Substitutions in a minibinder directed at the metallopeptidase ImmA

An asparagine at the end of a strand, its amide able both to donate and to accept hydrogen bonds, marked the site on the target, the Bacillus metallopeptidase ImmA. The binder was a 76-residue minibinder. All complexes were modelled, and the binding outcomes were predicted from them rather than measured.

Target sequence: MITIYTSKGIKHKVQSVIKTHGTNNVYEICDIQKIYILKNDLGQANGLLQHDKATDQYLIHINENLQHQQFVIAHELGHYFLHKRLNTFKVVNCSKVLKDKLEHQASLFASELILTDKMLNEALPYIQGFSKEQIAAYFNVPSFVTDYKLSQIGSFSNRIYSHEISAFG

Starting binder sequence: MKVISLKNLSKEEQRKLLKKLLEALGDNDDKAIEEELKNAKDNESFEKVYKKIIKAIAKKKGKKLEGIDIYGFPEE

Computed backbone of the complex, before any changes:
């Protein structure tokens, strides 16, 4: 019952989700999927995905105080699209390793949904010379999202290094 | 657009939503939170109860959560 997703598999799943919905906007995807978003102060928590099995309704809770709310919504959508069929008893009672793996998969899903390869390619003329932090700010994503996406794109990575060397040399 | 906050719900809707969240904690529910929910009358009291339930869910471990998947919470 444990679903094994590679990073390539997650990217393919996200691309399918975008194609099916015609958008990568998390609010539009939630609207199409009939998932409500509840924004409140969650204290230390970022968010959670709630499924009411009696009504088959999903609710995403998001901490209103977050800087990157769209990423967290995308993270919960990762659980929705990748993990909603998992046996929750098994997940709750399983090792920290499995729990961390599921959280990692949801974060990869969110990264691919929020910052697509198409978005990166189309932004190339505008982000030349940017540091990784400036790229993250440009897309309004957490820094680790740009770290992840840049690491998978060798030619984009090489272009960034080349430009930085040129700027110093 | 289906973006809401707790205070945008009626009192009855707030109580129903919080009751379902509290039931997700299972048989080990905090009786004090349960009583506080029964006595909640305004947005501030419902929000207090909500935050207590969220904190309790975040601390809960090894418990089956019927109908609720808890993801994205930082572990303590």
């Amino acid at each position: 019952m444990i679903t094994i997703y590679t990073s390539k598999g997650i990217k393919h799943k996200v691309q399918s989700v975008i194609k099916t919905h015609g958008t990568n906007n998390v609010y539009e995807i939630c609207d199409i999927q009939k998932i409500y978003i509840l924004k409140n102060d969650l204290g230390q928590a970022n968010g959670l995905l709630q499924h009411d099995k009696a009504t088959d309704q999903y609710l995403i809770h998001i901490n209103e105080n977050l800087q990157h709310q769209q990423f967290v919504i995308a993270h919960e959508l990762g659980h929705y699209f990748l993990h909603k069929r998992l046996n929750t008893f098994k997940v709750v009672n399983c090792s920290k390793v499995l729990k961390d793996k599921l959280e990692h998969q949801a974060s990869l899903f969110a990264s691919e949904l929020i910052l697509t390869d198409k978005m990166l390619n189309e932004a190339l003329p505008y982000i030349q010379g940017f540091s990784k932090e400036q790229i993250a700010a440009y897309f309004n994503v957490p820094s680790f999202v740009t770290d992840y996406k840049l690491s998978q794109i060798g030619s984009f990575s090489n272009r960034i290094y080349s430009h930085e060397i040129s700027a110093f040399g | 657009m289906k973006v809401i906050s707790l205070k945008n719900l009626s009192k009855e809707e707030q109580r129903k939503l919080l009751k379902k969240l509290l039931e997700a904690l299972g048989d080990n529910d905090d009786k004090a939170i349960e009583e506080e929910l029964k006595n909640a009358k305004d947005n501030e009291s419902f929000e207090k109860v909500y935050k207590k339930i969220i904190k309790a869910i975040a601390k809960k471990k090894g418990k089956k959560l019927e109908g609720i998947d808890i993801y994205g919470f930082p572990e303590e």

In the starting model, the binder's first strand paired with the target backbone at I37 and K39. Its first helix lay against target Q50, D52, L59 and H61, while its third met the asparagine, N40, along with D41, L42 and H61. Each step modified the running best, initially this design.

For predicted binding to the target, L6Q was very harmful. The binder's loop leucine had hydrogen-bonded to target N40 through its backbone. Glutamine also bonded to N40 and rested against it, but the binder shifted and its I54 left target L42. A polar side chain may have been ill suited beside the target's nonpolar L38.

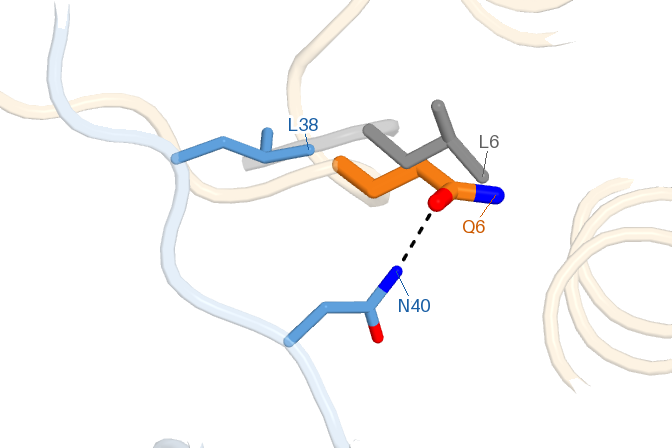
L6Q near target L38 and N40, with the old side chain in gray, the new one in orange and target residues in blue. Dashes in these pictures mark polar contacts in a single prediction; a bond that most other predictions lack is treated as absent in the text.

With Y50E/K63L/E75I, predicted binding went down sharply, and no reliable complex emerged. Of the replaced residues, only Y50 had steadily engaged the target, lying against N40, L42 and H61 and hydrogen-bonding to the histidine. Exchanging that ring for a charge was the likeliest cause, though it was not tested alone.

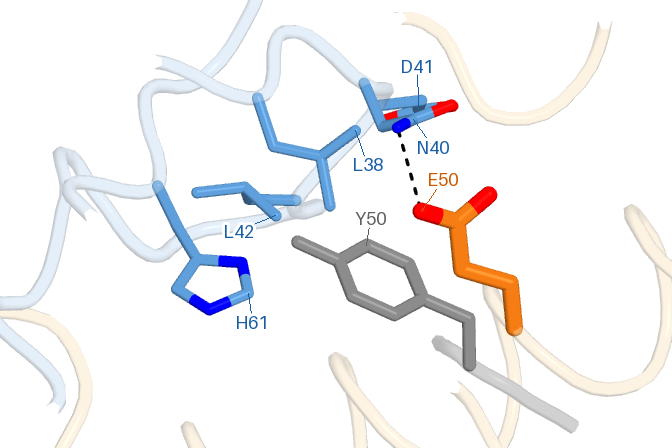
Y50E among target L38, N40, D41, L42 and H61.

The G67E/F73Y/P74T variant was predicted to bind less tightly than the running best. A glancing contact with target N46 passed from binder position 74 to 73, and the pose moved. These sparse loop contacts did not explain the loss.

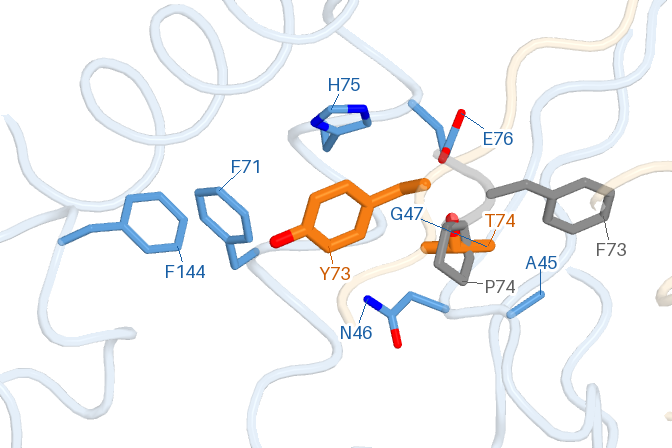
F73Y and P74T, with target residues including A45, N46, G47 and H75.

E47F was highly detrimental to computed binding. The glutamate, in the binder's third helix, had hydrogen-bonded to target N40, which a phenylalanine side chain cannot do. The variant could not be placed with confidence, suggesting that this spot needed a polar partner.

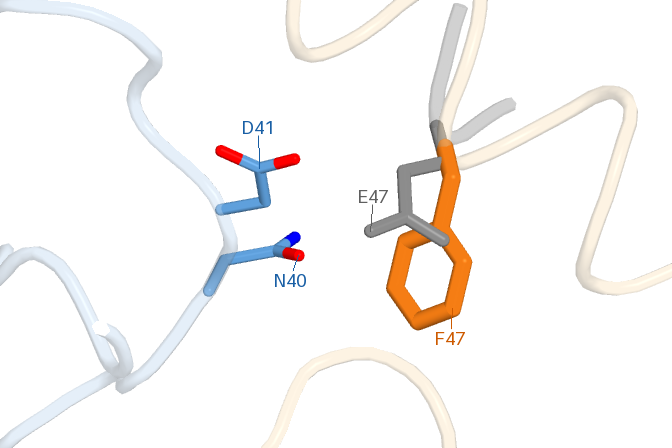
E47F beside target N40 and D41.

Predicted binding stayed roughly put with V3A. In the binder's first strand, alanine still met target I37 and K39 but no longer reached Y27. As the pose shifted, binder K2 lost its contacts, while binder I57 met target L48 and binder E66 formed a salt bridge with target K53, perhaps in compensation. Valine was retained.

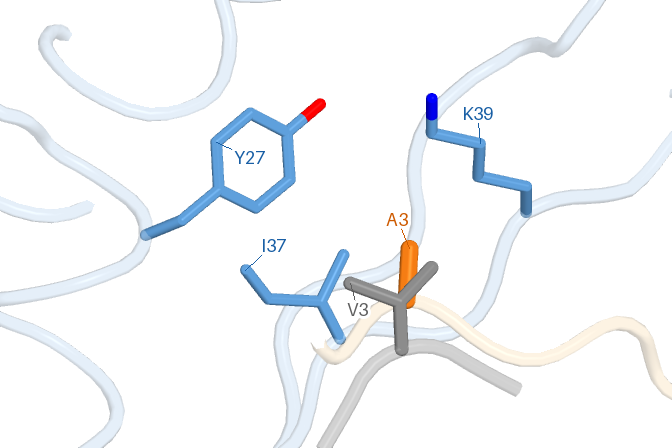
V3A with target Y27, I37 and K39.

The Q14K/Y71W/F73K variant was predicted to bind more tightly than the running best, and replaced it. In the binder's second strand, Y71 had only grazed target L102 and E103. Tryptophan lay against target N46 and H75, and its backbone paired with N46 and G47; binder I70 also gained target L48. Neither lysine made a steady contact, so the larger ring plausibly helped seat the strand, although its effect was not isolated.

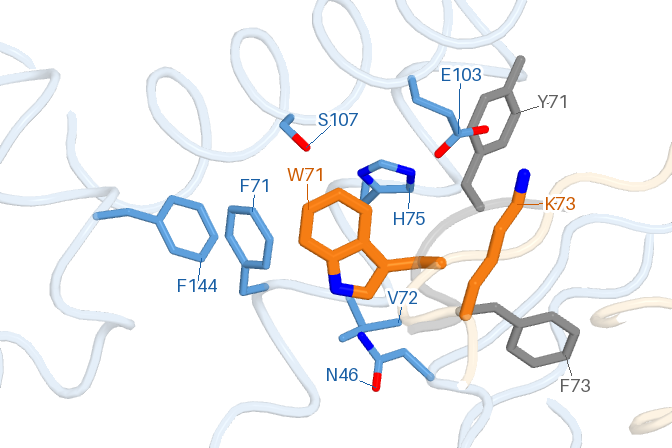
Y71W and F73K near target N46, F71, V72 and H75, with the old binder laid onto the new pose.

For modelled binding, L6A/Y50W/E66A was severely harmful, leaving no dependable pose. It shortened the binder's residue 6 beside target N40, enlarged the ring against target L42 and H61, and removed a salt bridge to target K53. Any of these could have contributed.

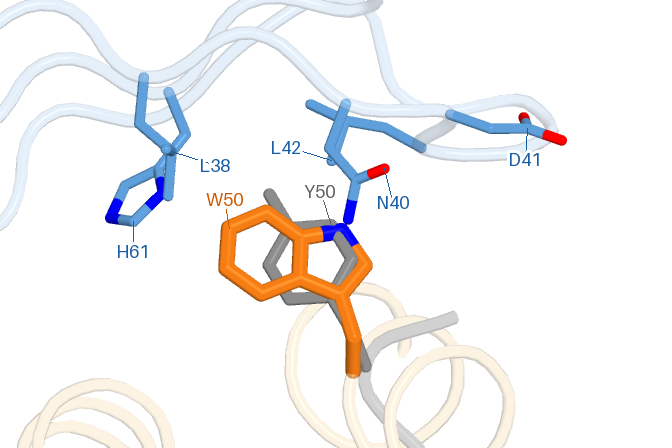
Y50W among target L38, N40, D41, L42 and H61.

Expected binding fell steeply with V3W/K20R/Y50F, and the binder's placement became uncertain. Arginine could in principle have kept the salt bridge to target D52. However, phenylalanine lacked tyrosine's hydroxyl for bonding to target H61, and tryptophan may have crowded target Y27, I37 and K39.

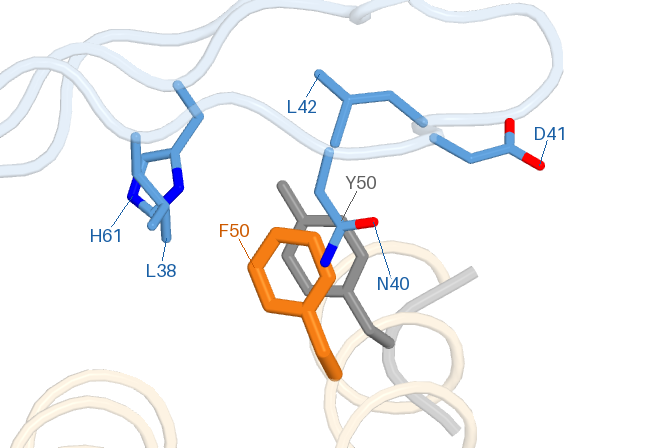
Y50F with target L38, N40, D41, L42 and H61.

The K20E/E47L/K64L variant was computed to bind far less tightly than the running best, with no trustworthy pose. Binder K20 had paired with target D52, E47 with target N40, and K64 had leaned on target V92. Placing an acid opposite the aspartate and a hydrocarbon opposite the asparagine were both plausible causes.

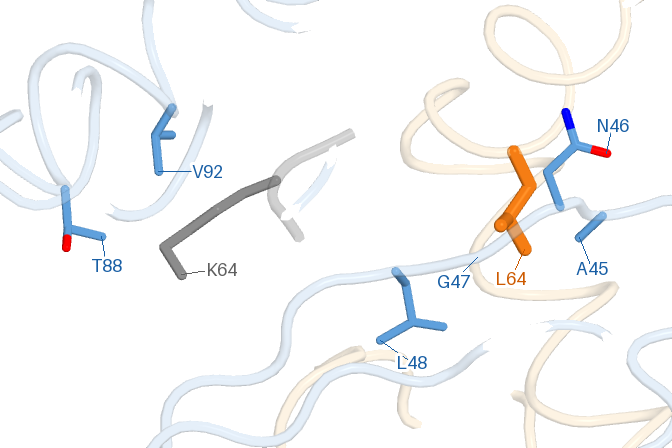
K64L near target L48, T88 and V92, with the variant laid onto the earlier design's pose.

K2R/E47N/Y50L was harmful to predicted binding. Arginine, near the binder's amino terminus, added a salt bridge to target D31 and a hydrogen bond to Y36. The shorter N47 bonded to the backbone of target D41 instead of to N40, while L50 kept target N40 and L42 but lost L38 and H61. The losses apparently outweighed the gains.

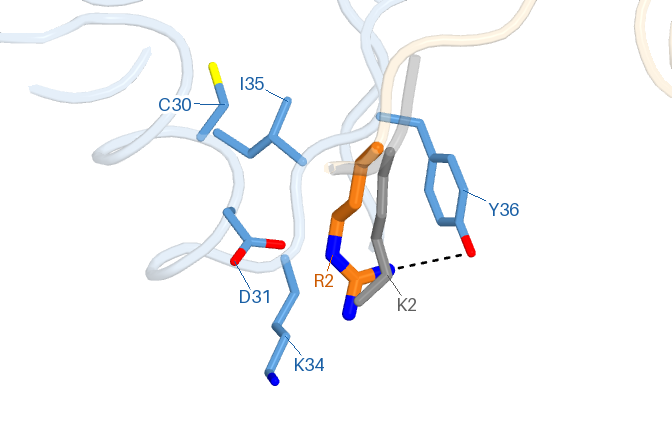
K2R with target D31, K34, I35 and Y36.

With E76Q, computed binding stayed about level, and the substitution was not kept. The binder's last residue made no lasting target contact as either acid or amide, which probably explained why its charge mattered little.

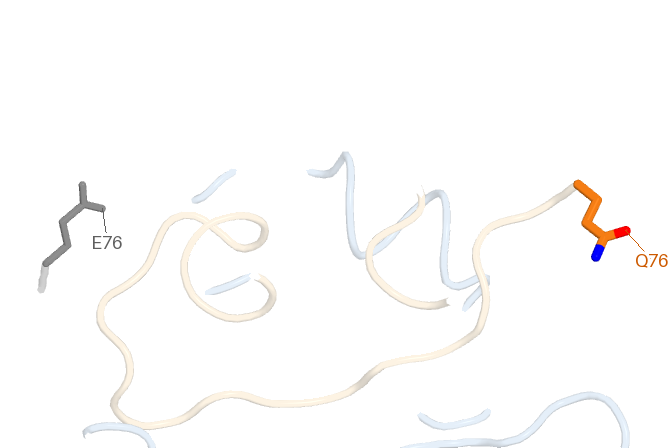
E76Q with the old binder laid onto the new pose and no target residue near enough to draw.

The E47F/D69E/G72S variant was predicted to bind much less tightly than the running best, and its position was unresolved. In the binder's second strand, D69 had bonded to target H79 close to the acidic target residues E76 and E103, and G72 had skimmed target Q44 to N46. Since E47F alone had been similarly damaging, little could be inferred about its companions.

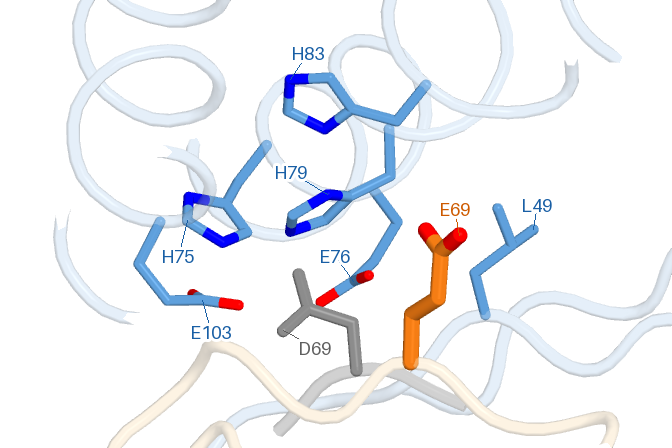
D69E near target E76, H79 and E103, with the variant laid onto the earlier design's pose.

For predicted binding, L6F was beneficial, and it was carried forward. In place of leucine's backbone bond to target N40, phenylalanine paired with the backbone of target K39 and settled against L38 and N40. Binder K7 gained a salt bridge to target E64, while binder Y50 gave up L38. The broad ring seemed to cover the target leucine and reinforce the strand pairing.

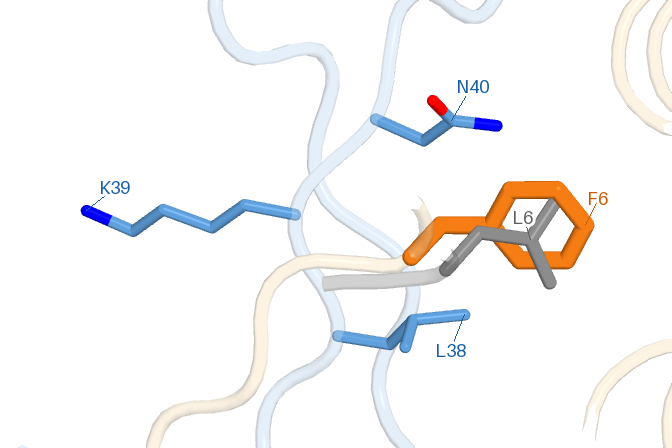
L6F beside target L38, K39 and N40.

Modelled binding dropped greatly with F6L/L9I/G67P. Leucine at binder position 6 still touched target N40 but lost L38 and the K39 backbone bond, and the faint contacts of loop positions 9 and 67 vanished. The drop exceeded the preceding gain, implying that L9I or G67P added to the cost of the reversion.

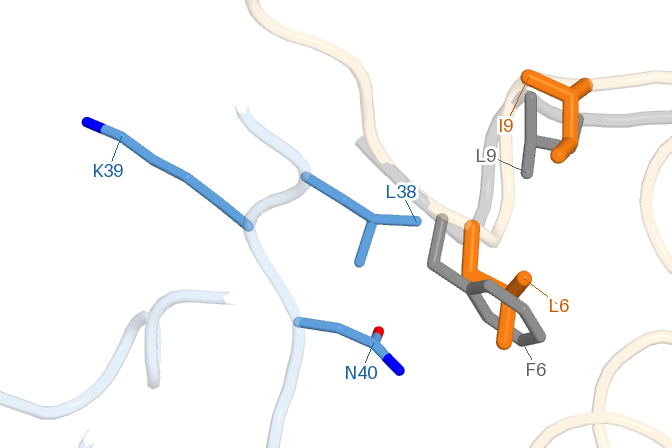
F6L and L9I with target L38, K39 and N40.

The E47Q/K55D/A58L variant was expected to bind more tightly than the running best, and succeeded it. Within the binder's third helix, Q47 kept the bond to target N40 and added one to the D41 backbone, L58 newly reached target Q44 and A45, and position 55 remained without a steady partner. Binder G67 also paired with the backbone of target H51. A neutral amide beside the aspartate and the added nonpolar contact could each have helped.

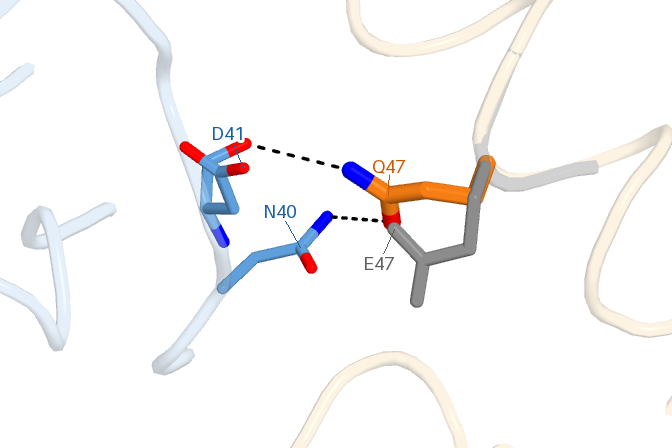
E47Q beside target N40 and D41.

D69H was essentially inconsequential for computed binding and was not adopted. Histidine preserved the backbone pairing with target L49 and the contact with H79, lay against L49 as well, and removed a negative charge near target E103. The backbone may have mattered more here than the side chain.

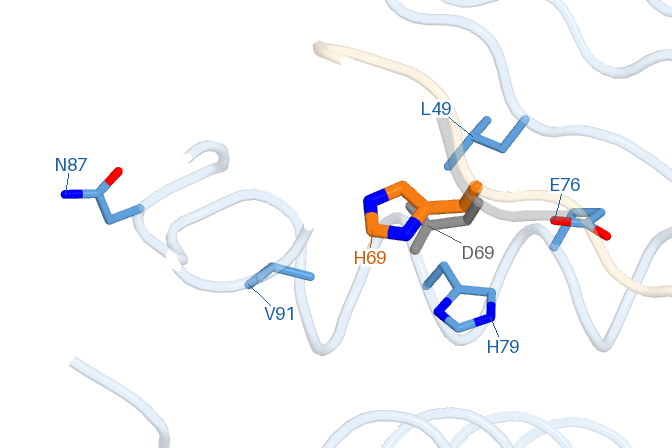
D69H with target L49, E76, H79, N87 and V91.

Predicted binding scarcely moved with S5Q/G62D/D69H, so the running best stood. Binder H69 repeated its contacts with target L49 and H79. Positions 5 and 62 only brushed the target before and after, consistent with peripheral roles.

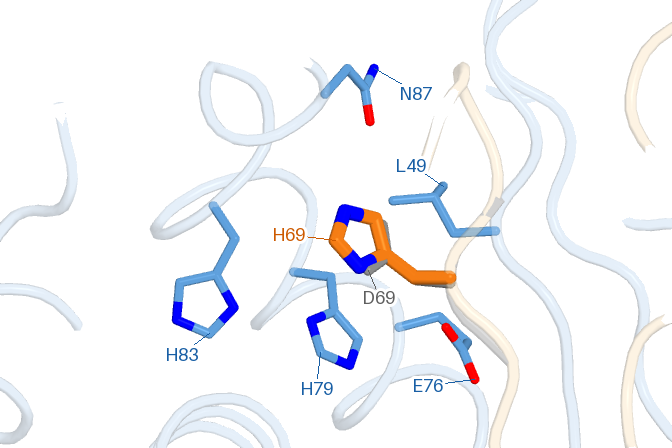
D69H with target L49, E76, H79, H83 and N87.

The V3I/F6L/W71K variant was modelled as binding less tightly than the running best. Binder I3 lost target I37, and L6 again lost target L38 and K39. Binder W71 had rested on target N46, F71, V72 and H75, whereas lysine kept neither these contacts nor the backbone bonds. Removing the aromatic rings probably contributed, but their shares could not be separated.

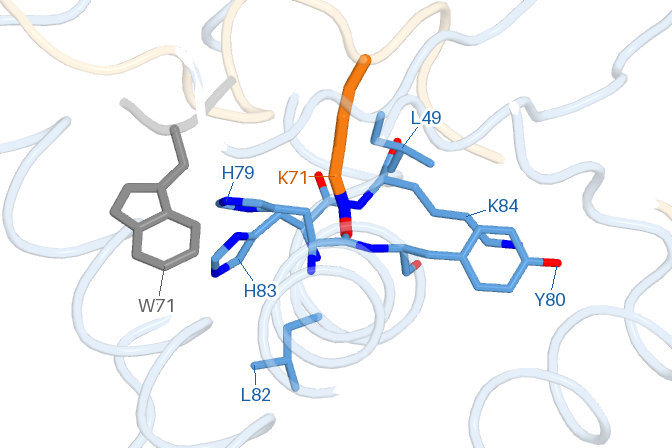
W71K near target L49, H79, Y80 and H83, with the old binder laid onto the new pose.

The best design overall carried L6F/Q14K/E47Q/K55D/A58L/Y71W/F73K. It was predicted to bind far better than the start, through a confidently modelled interface.

Final binder sequence: MKVISFKNLSKEEKRKLLKKLLEALGDNDDKAIEEELKNAKDNESFQKVYKKIIDAILKKKGKKLEGIDIWGKPEE

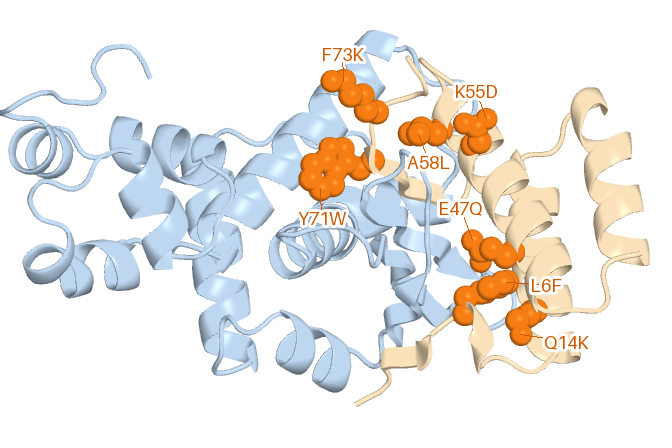
The final complex, with the target in pale blue, the binder in pale orange and side chains differing from the start as orange spheres.

Taken together, the predictions favored backbone pairing along two stretches of the target, I37 to K39 and N46 to H51, each accompanied by an aromatic binder residue. Phenylalanine at position 6 covered target L38 and N40, and was the only gain traced to a single substitution. Tryptophan at 71 lay against target N46, F71, V72 and H75. In the binder's third helix, the favored combination was glutamine at 47 for target N40 and D41, tyrosine at 50 for target L42 and H61, and leucine at 58 for target Q44 and A45. Binder K20 and K51 supplied positive charges opposite target D52 and D41.

The predictions disfavored glutamine at binder position 6 and nonpolar residues at 47. Every variant that replaced binder Y50 or K20 also fared worse, though always alongside other substitutions. Alanine at 3, histidine at 69 and glutamine at 76 were tolerated without benefit, and added contacts at the binder's amino terminus did not appear to repay lost hydrogen bonds to target N40 and H61.